The target is thioredoxin from Alicyclobacillus.

Target sequence: MFTQLISLDDAQLSLLPPQSLLFLHTPLCGTCQVARRMLEVIVAMRSDIPLFEADANFVPATLHAWQIASVPALVYLVHGQVEAVQYAFSGVAELADRIARFLDGHADI

Starting minibinder: NIKLSNEELLEIAKKEYPEYKDAELVDAEDASEYGYPYARALLLKMKSGNYVKVYYDKDGEIPYLLIFPNQ

Co-folded model of the target and the binder:
Amino acid sequence: MFTQLISLDDAQLSLLPPQSLLFLHTPLCGTCQVARRMLEVIVAMRSDIPLFEADANFVPATLHAWQIASVPALVYLVHGQVEAVQYAFSGVAELADRIARFLDGHADI
Amino acid sequence: NIKLSNEELLEIAKKEYPEYKDAELVDAEDASEYGYPYARALLLKMKSGNYVKVYYDKDGEIPYLLIFPNQ
């Protein structure tokens, strides 16, 4: 369901949709599985969500530049630039509402 | 290439971040493939059960680290 990105350099970021969501995770992160399931439910309910994922172990330079402190993290990207970073995955409904506000608030054309 | 041993790098992290004084070295890897300035990365396990990955440059400075909750 989620498109995996193996790099987050400027060339890759320029290819992303104008509003994009990036889920950051690692294999050793137990809480990442809970966050992933929430995102899977949300994408199943709204299939046009531009959701991508990356293993944080392979992209430290980008995460350093973005000041990412931990995983799981959901990064809100506008034209390849970080708009917000969310570390709290407290519930599907709350997460879905925030994602919807992000996508609908930036759908200005 | 980095000349410091994993043990020397671990001690650097413990000096820089006192909260890691009891951390256990779990793994080490060549980090040069991830680009400048990275030379080595250490995976540390905290007493809490969380992990931290500490990235070092060739001189042993720590430009970045990342925390992985293990819960």
């Amino acid at each position: 369901m989620f498109t995996q990105l193996i790099s987050l350099d400027d060339a890759q970021l320029s290819l992303l949709p104008p509003q994009s969501l990036l889920f950051l995770h690692t294999p050793l992160c137990g809480t990442c599985q809970v966050a992933r399931r929430m995102l899977e439910v949300i994408v199943a309910m709204r299939s046009d969500i531009p959701l991508f994922e990356a293993d944080a172990n392979f992209v430290p330079a980008t995460l350093h530049a973005w000041q990412i402190a931990s995983v799981p993290a959901l990064v809100y990207l506008v034209h390849g630039q970080v708009e917000a970073v969310q570390y709290a995955f407290s519930g599907v409904a709350e997460l879905a509402d925030r994602i919807a506000r992000f996508l609908d608030g930036h759908a200005d054309i | 290439n980095i000349k410091l041993s994993n043990e020397e790098l671990l001690e650097i992290a413990k000096k820089e971040y006192p909260e890691y004084k009891d951390a256990e070295l779990v793994d080490a890897e060549d980090a040069s493939e991830y680009g400048y300035p990275y030379a080595r990365a250490l995976l540390l396990k905290m007493k809490s059960g969380n992990y931290v990955k500490v990235y070092y440059d060739k001189d042993g400075e720590i430009p970045y680290l990342l925390i992985f909750p293990n819960q």

Every structure and binding outcome here is a computational prediction, and none comes from an assay.

In the mutant carrying Lys53Gln, Leu66Ser and Gln71Asn, predicted binding is weaker than in the starting design, our initial template. The changes lie in the binder's third strand, fourth strand and tail, respectively. Neither design docks convincingly, so no contacts can explain the difference.

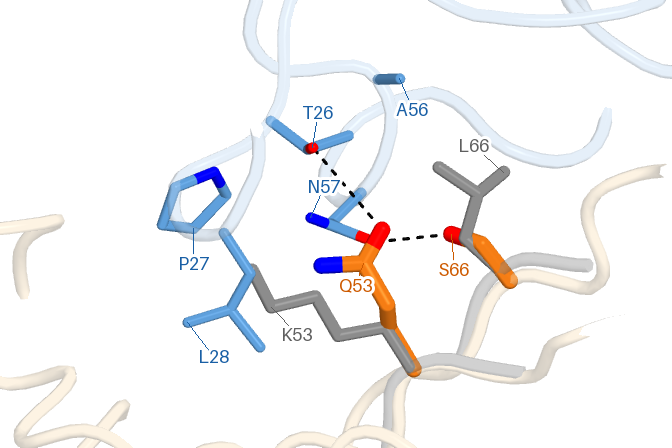
Leu66Ser and Lys53Gln near target Leu28 and Asn57, with the old binder laid onto the new pose, old side chains gray, new ones orange and target residues blue. In every panel, a dashed line is a polar contact in that particular model; the discussion ignores those that don't recur across predictions.

Versus the template, the Leu65Ala, Phe68Val mutant is probably the stronger binder. With both fourth-strand side chains shortened, a credible complex appears. Val68 nestles against the target's Thr26, Leu28, Cys29 and Val71, a largely nonpolar patch, while Ala65 only grazes target Ala69. Either change could be responsible, and both pass into the new template.

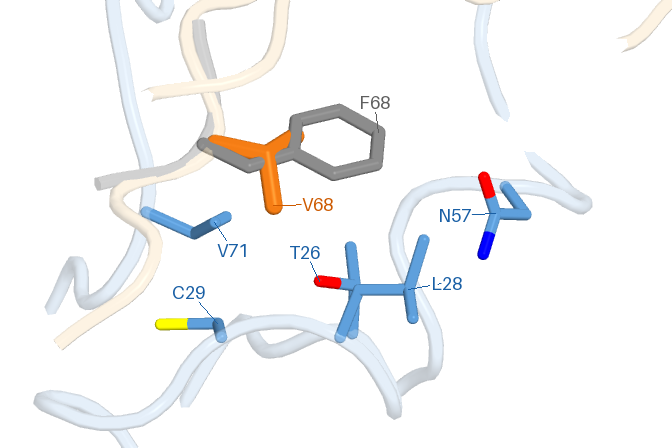
Phe68Val beside target Thr26, Leu28, Cys29 and Val71.

Here we examine Lys53Thr, Leu66Met and Pro69Lys. Predicted binding is greatly diminished, and the docking becomes unreliable. In the template, Lys53 hydrogen-bonds to target Asn57, Leu66 rests on target Ile68, Ser70 and Val71, and Pro69, just past the fourth strand, makes a backbone bond with target Gly30. Threonine may be too short to reach Asn57, but the three effects cannot be separated.

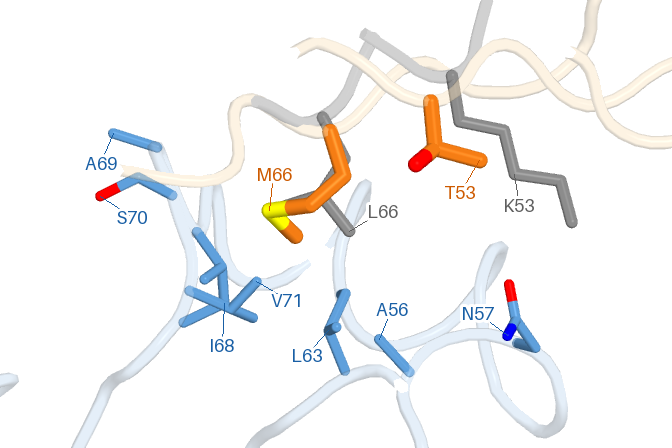
Leu66Met and Lys53Thr with target Asn57, Ile68, Ser70 and Val71.

Tyr64Met, Ile67Glu and Val68Ile together bring a loss of predicted affinity and leave no dependable pose. All three lie on the fourth strand. Tyr64 normally lies against the target's helical Pro60, Leu63 and His64 and hydrogen-bonds to the backbone of its Ile68. Ile67 pairs backbone to backbone with target Ala69 and Val71, and glutamate, a poorer strand former, might unsettle that pairing.

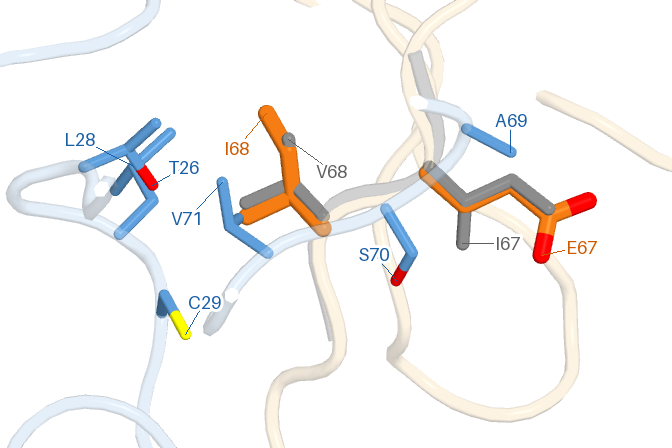
Val68Ile and Ile67Glu near target Leu28, Cys29 and Ala69 to Val71.

The short version for Ala65Val with Asn70Leu is that binding is likely worse. The template's Ala65 and Asn70 merely brush target Ala69 and Leu28, respectively, yet the mutant has no settled placement. Such slight contacts do not account for that.

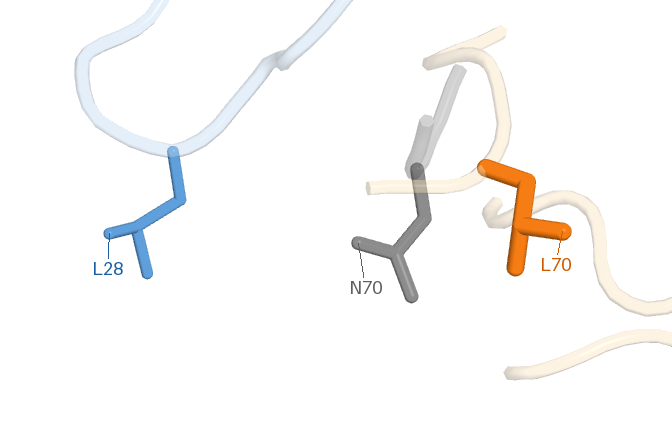
Asn70Leu beside target Leu28.

In the Tyr38Ser, Tyr55Ser, Ile67Ser mutant, the modelled association is far weaker than the template's, with no reliable complex. Loop residue Tyr38 and third-strand Tyr55 both cover target Pro60, and Tyr38 also meets Ala61 and hydrogen-bonds to His64 on that helix. Serines would remove much of this cover, along with Ile67's packing against target Ser70.

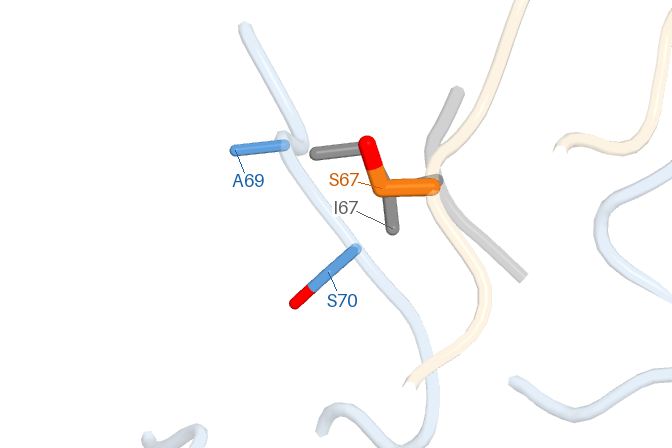
Ile67Ser next to target Ala69 and Ser70.

Against the template, the Tyr38Met, Tyr55Phe mutant is probably an equally good binder, and it is not adopted. Phe55 still sits on target Pro60. Met38 lies against target Pro60 and His64, though the hydrogen bond and the Ala61 contact are gone. Nonpolar bulk seems sufficient here, without either hydroxyl.

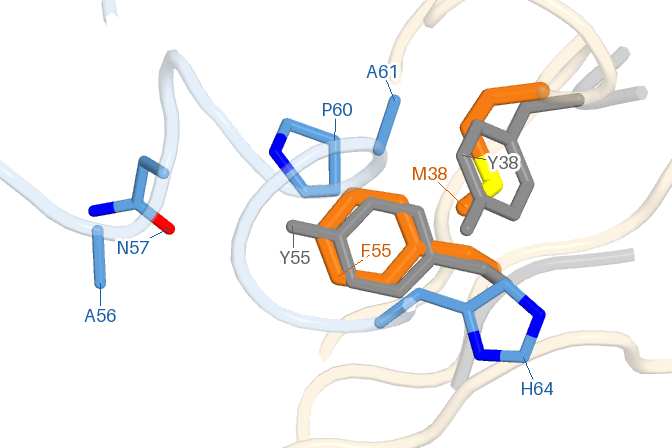
Tyr38Met and Tyr55Phe around target Pro60, Ala61 and His64.

Next comes Ala65Leu alone, which diminishes predicted binding. Alanine's light touch on target Ala69 disappears, and leucine finds no lasting contact in return. Since this restores the starting residue, it suggests that the alanine contributed to the earlier gain, perhaps because a small side chain lets the strand settle against the target.

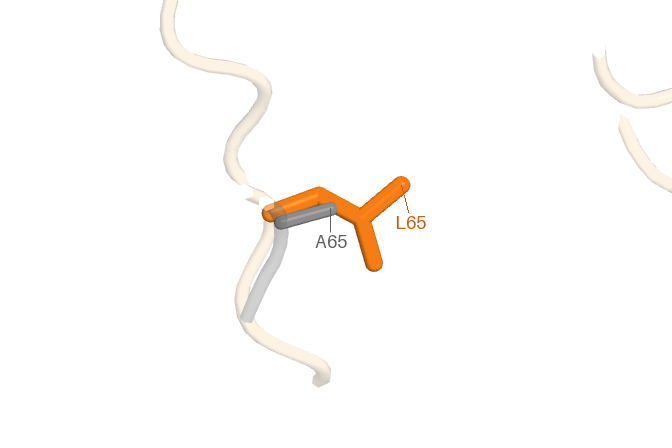
Ala65Leu, with no target residue close enough to draw.

Combining Leu4Lys, Tyr64Met and Pro69Lys leaves predicted affinity about level, so the template stays. Binder position 4 is out of contact either way. Met64 keeps the tyrosine's helix packing but loses its bond to target Ile68. Lys69 keeps the backbone bond to target Gly30 and adds others to Thr31 and Val71. With no net gain, the changes may be offsetting one another.

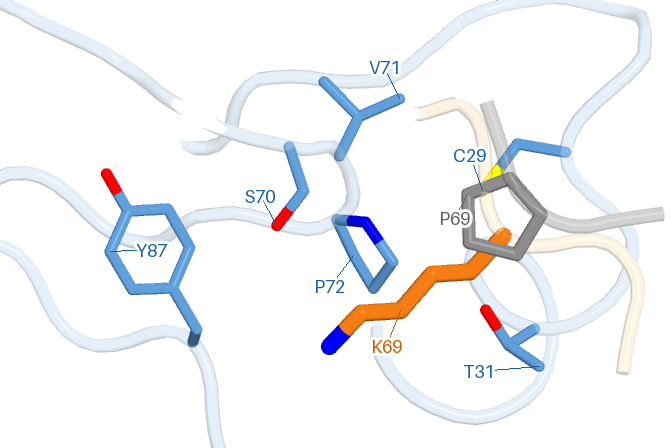
Pro69Lys among target Thr31, Val71 and Pro72.

For Pro63Glu, binding is likely unchanged, and the proline is retained. This loop residue hydrogen-bonds to target His64 through its backbone, which glutamate does equally well. The side chain apparently matters little.

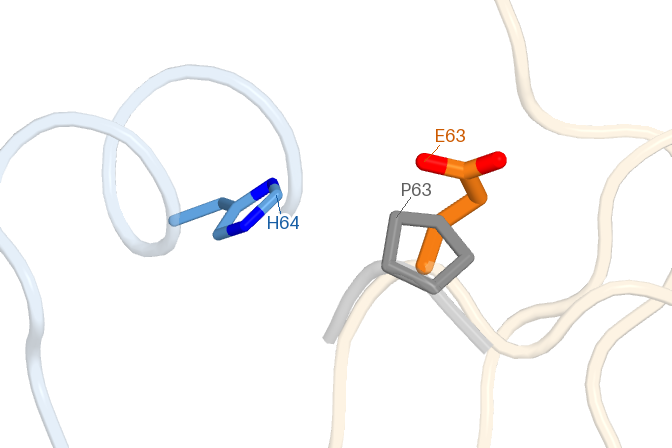
Pro63Glu beside target His64.

With Tyr55Leu, Tyr64Leu and Ala65Ile, binding is predicted to be much weaker than the template's, and no trustworthy pose remains. Two rings that lay against target Pro60 are removed, as is the hydroxyl that reached target Ile68. Position 65 also grows, which was unfavorable with leucine, so the damage may have several sources.

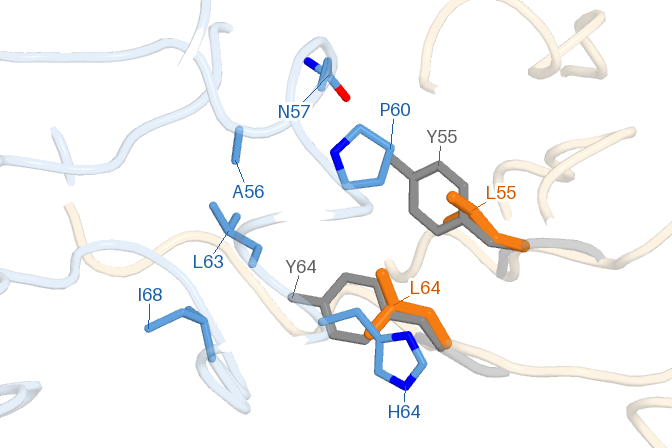
Tyr64Leu and Tyr55Leu laid onto the template's pose, near target Pro60, Leu63 and His64.

Relative to the template, the Lys53Glu, Leu66Ala, Ile67Met mutant is probably a far weaker binder. Its placement is uncertain, but the old contacts suggest why. Glutamate cannot donate a hydrogen bond to target Asn57 as lysine can, alanine would cover little of target Ile68 and Val71, and methionine removes a strand-favoring branched residue where the backbones pair.

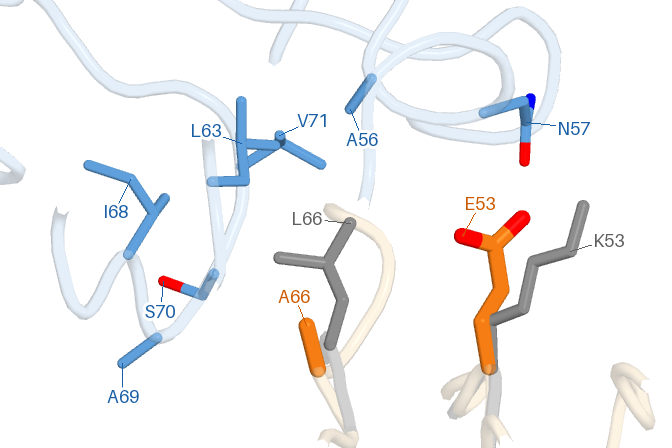
Leu66Ala and Lys53Glu laid onto the template's pose, near target Asn57, Ile68 and Val71.

Now take Tyr38Asn, Leu43Ile and Ile67Gly. Modelled binding falls sharply, and the complex is no longer well defined. Second-strand Leu43 hardly reaches target Leu28, so the other changes are likelier culprits. Asparagine offers little cover for target Pro60, and glycine could loosen the backbone that pairs with target Ala69 and Val71.

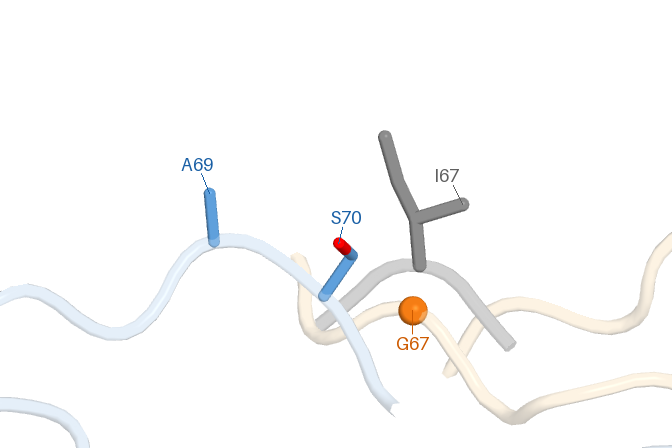
Ile67Gly laid onto the template's pose, beside target Ala69 and Ser70.

Pro69Lys on its own gives a large gain in predicted affinity and enters the template. Proline bonded only to target Gly30, whereas lysine also makes backbone bonds with target Thr31 and Val71 and leans on Thr31 and Pro72. The likely key is the backbone NH, which proline lacks, more than the charge. The binder's Asn70 and Tyr34 also gain bonds to the backbones of target Gly30 and Asn57, respectively, although some packing on target Pro60 and Thr26 is lost. Leu4Lys, Tyr64Met or both evidently masked this benefit earlier.

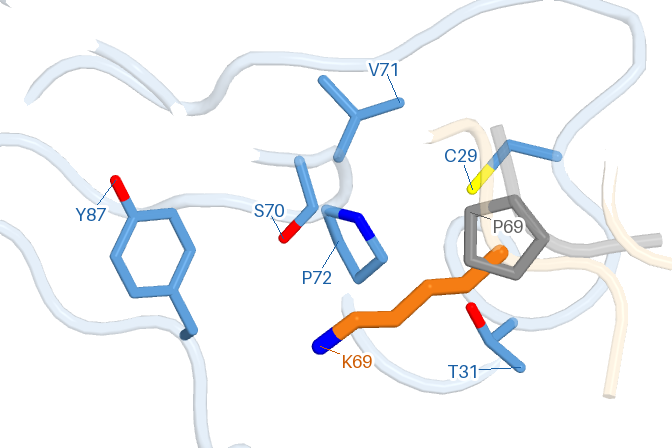
Pro69Lys with target Cys29, Thr31, Val71 and Pro72.

In brief, Ala65Asp likely means worse binding. Alanine grazes target Ile68 and Ala69, aspartate only Ile68, and the binder loses Tyr34's bond to target Asn57 and Lys69's packing on target Thr31. With leucine also unfavorable, size may be the common problem, compounded here by a charge near nonpolar residues.

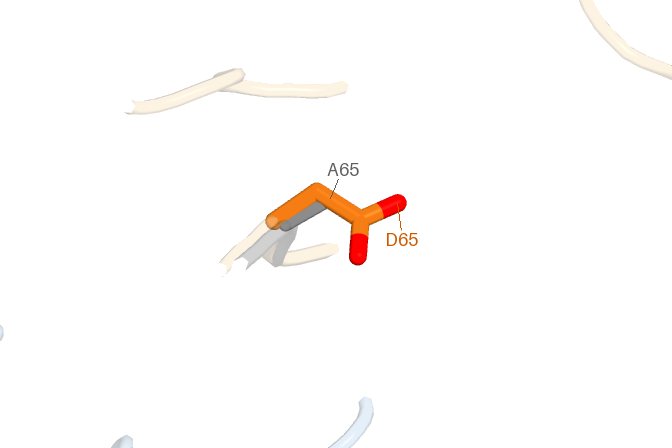
Ala65Asp, with no target residue within drawing range.

In the Tyr38Arg, Leu66Gln mutant, the computed interaction is far weaker than in the template, and the docking is doubtful. Tyr38 had lain against target Ala61 and His64, and Leu66 against target Ile68, Ser70 and Val71. Both replacements are long but strongly polar, probably a poor match for surfaces that accept nonpolar cover.

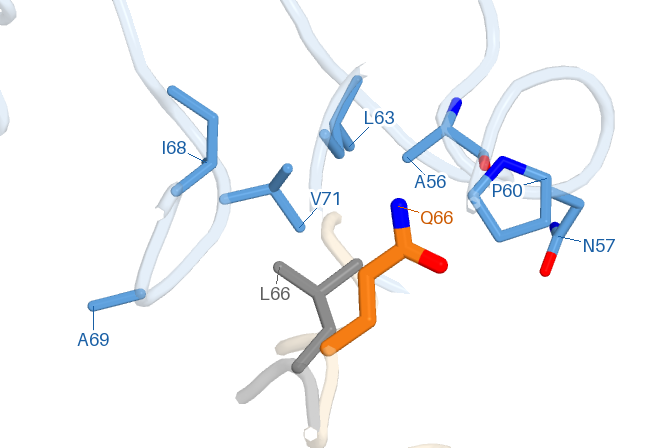
Leu66Gln laid onto the template's pose, near target Ile68, Ala69 and Val71.

Compared with the template, Leu43Met probably binds about as well, and it is not kept. The longer methionine packs against target Leu28, which leucine only skims, but the closer contact brings no evident benefit.

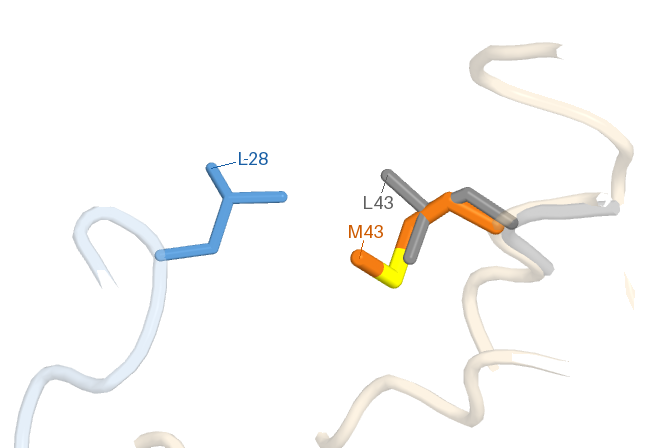
Leu43Met beside target Leu28.

Here the changes are Tyr34Ile, Ser48Asn and Val68Phe. Predicted binding is enhanced, and all three join the template. In its loop, Ile34 stays on target Pro60 while giving up the bond to target Asn57, and position 48 remains out of contact. Phe68 keeps valine's contacts with target Leu28, Cys29 and Val71 and also reaches Thr26. Fuller coverage of that patch is a plausible cause, though not isolated. The starting phenylalanine is thus compatible with this interface, at least alongside Ala65 and Lys69.

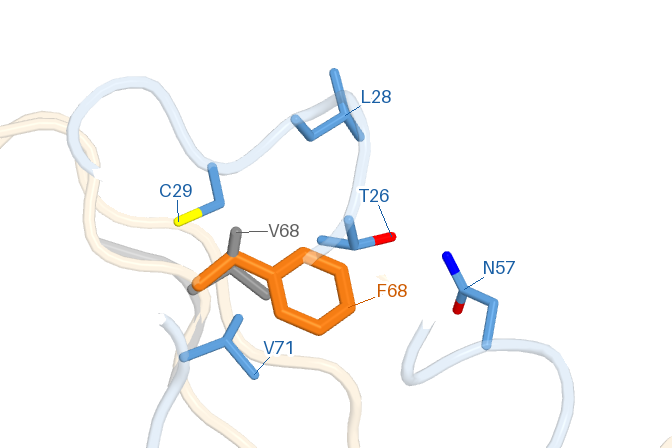
Val68Phe against target Thr26, Leu28, Cys29 and Val71.

Tyr51Met, Leu66Met and Ile67Trp produce a large loss of predicted affinity, with no convincing pose. In the template, third-strand Tyr51 rests on target Leu28, and Leu66 and Ile67 fit along target Ile68 to Val71. Tryptophan may be too bulky beside the paired backbones, though either methionine could contribute.

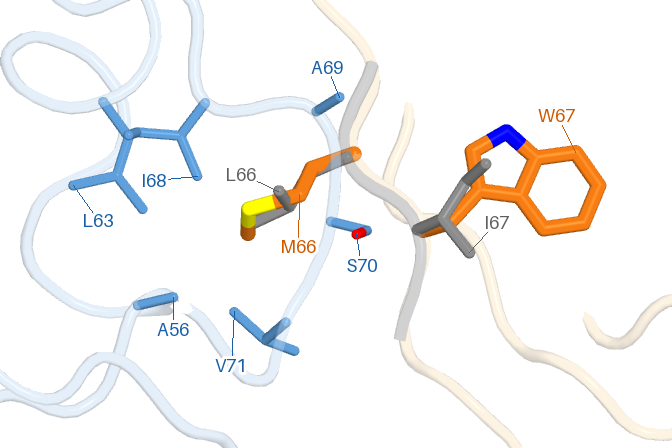
Leu66Met and Ile67Trp along target Ile68 to Val71.

The best design overall carries Tyr34Ile, Ser48Asn, Leu65Ala and Pro69Lys. It is predicted to bind far better than the start, through a confidently modelled interface.

Its sequence: NIKLSNEELLEIAKKEYPEYKDAELVDAEDASEIGYPYARALLLKMKNGNYVKVYYDKDGEIPYALIFKNQ

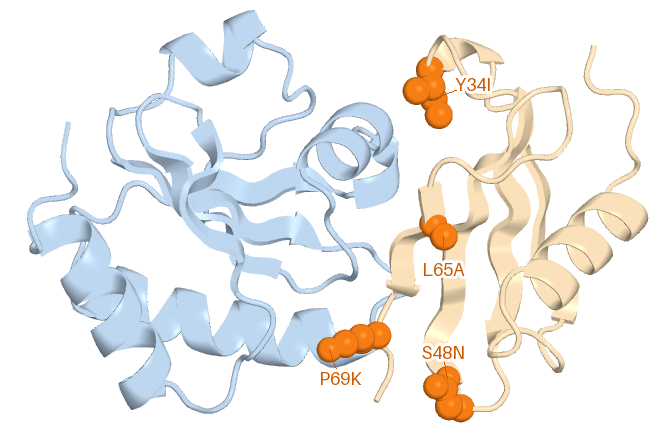
The whole final complex, with the target pale blue, the binder pale orange and side chains that differ from the start as orange spheres.

The predictions favor a binder that lays a strand along the target's Ile68 to Val71 and continues its backbone bonding to target Gly30 and Thr31. Binder positions 67 and 69 carry that pairing, and 69 does much better with lysine than proline, probably for its free NH. Alanine is preferred at 65, where leucine and aspartate each cost predicted affinity. Leu66 and Ile67 are best kept, although they were only ever replaced alongside other changes.

On either side, the models favor nonpolar cover. Binder position 68 takes phenylalanine or valine against target Thr26, Leu28, Cys29 and Val71, with Leu43 and Tyr51 also on target Leu28. The target's Pro60 to His64 helix suits substantial aromatic or aliphatic side chains at binder positions 34, 38, 55 and 64, with Tyr64 and Lys53 adding hydrogen bonds to target Ile68 and Asn57. Combinations that put small or strongly polar residues at 38, 55, 66 or 67 consistently fare poorly in the predictions and are best avoided.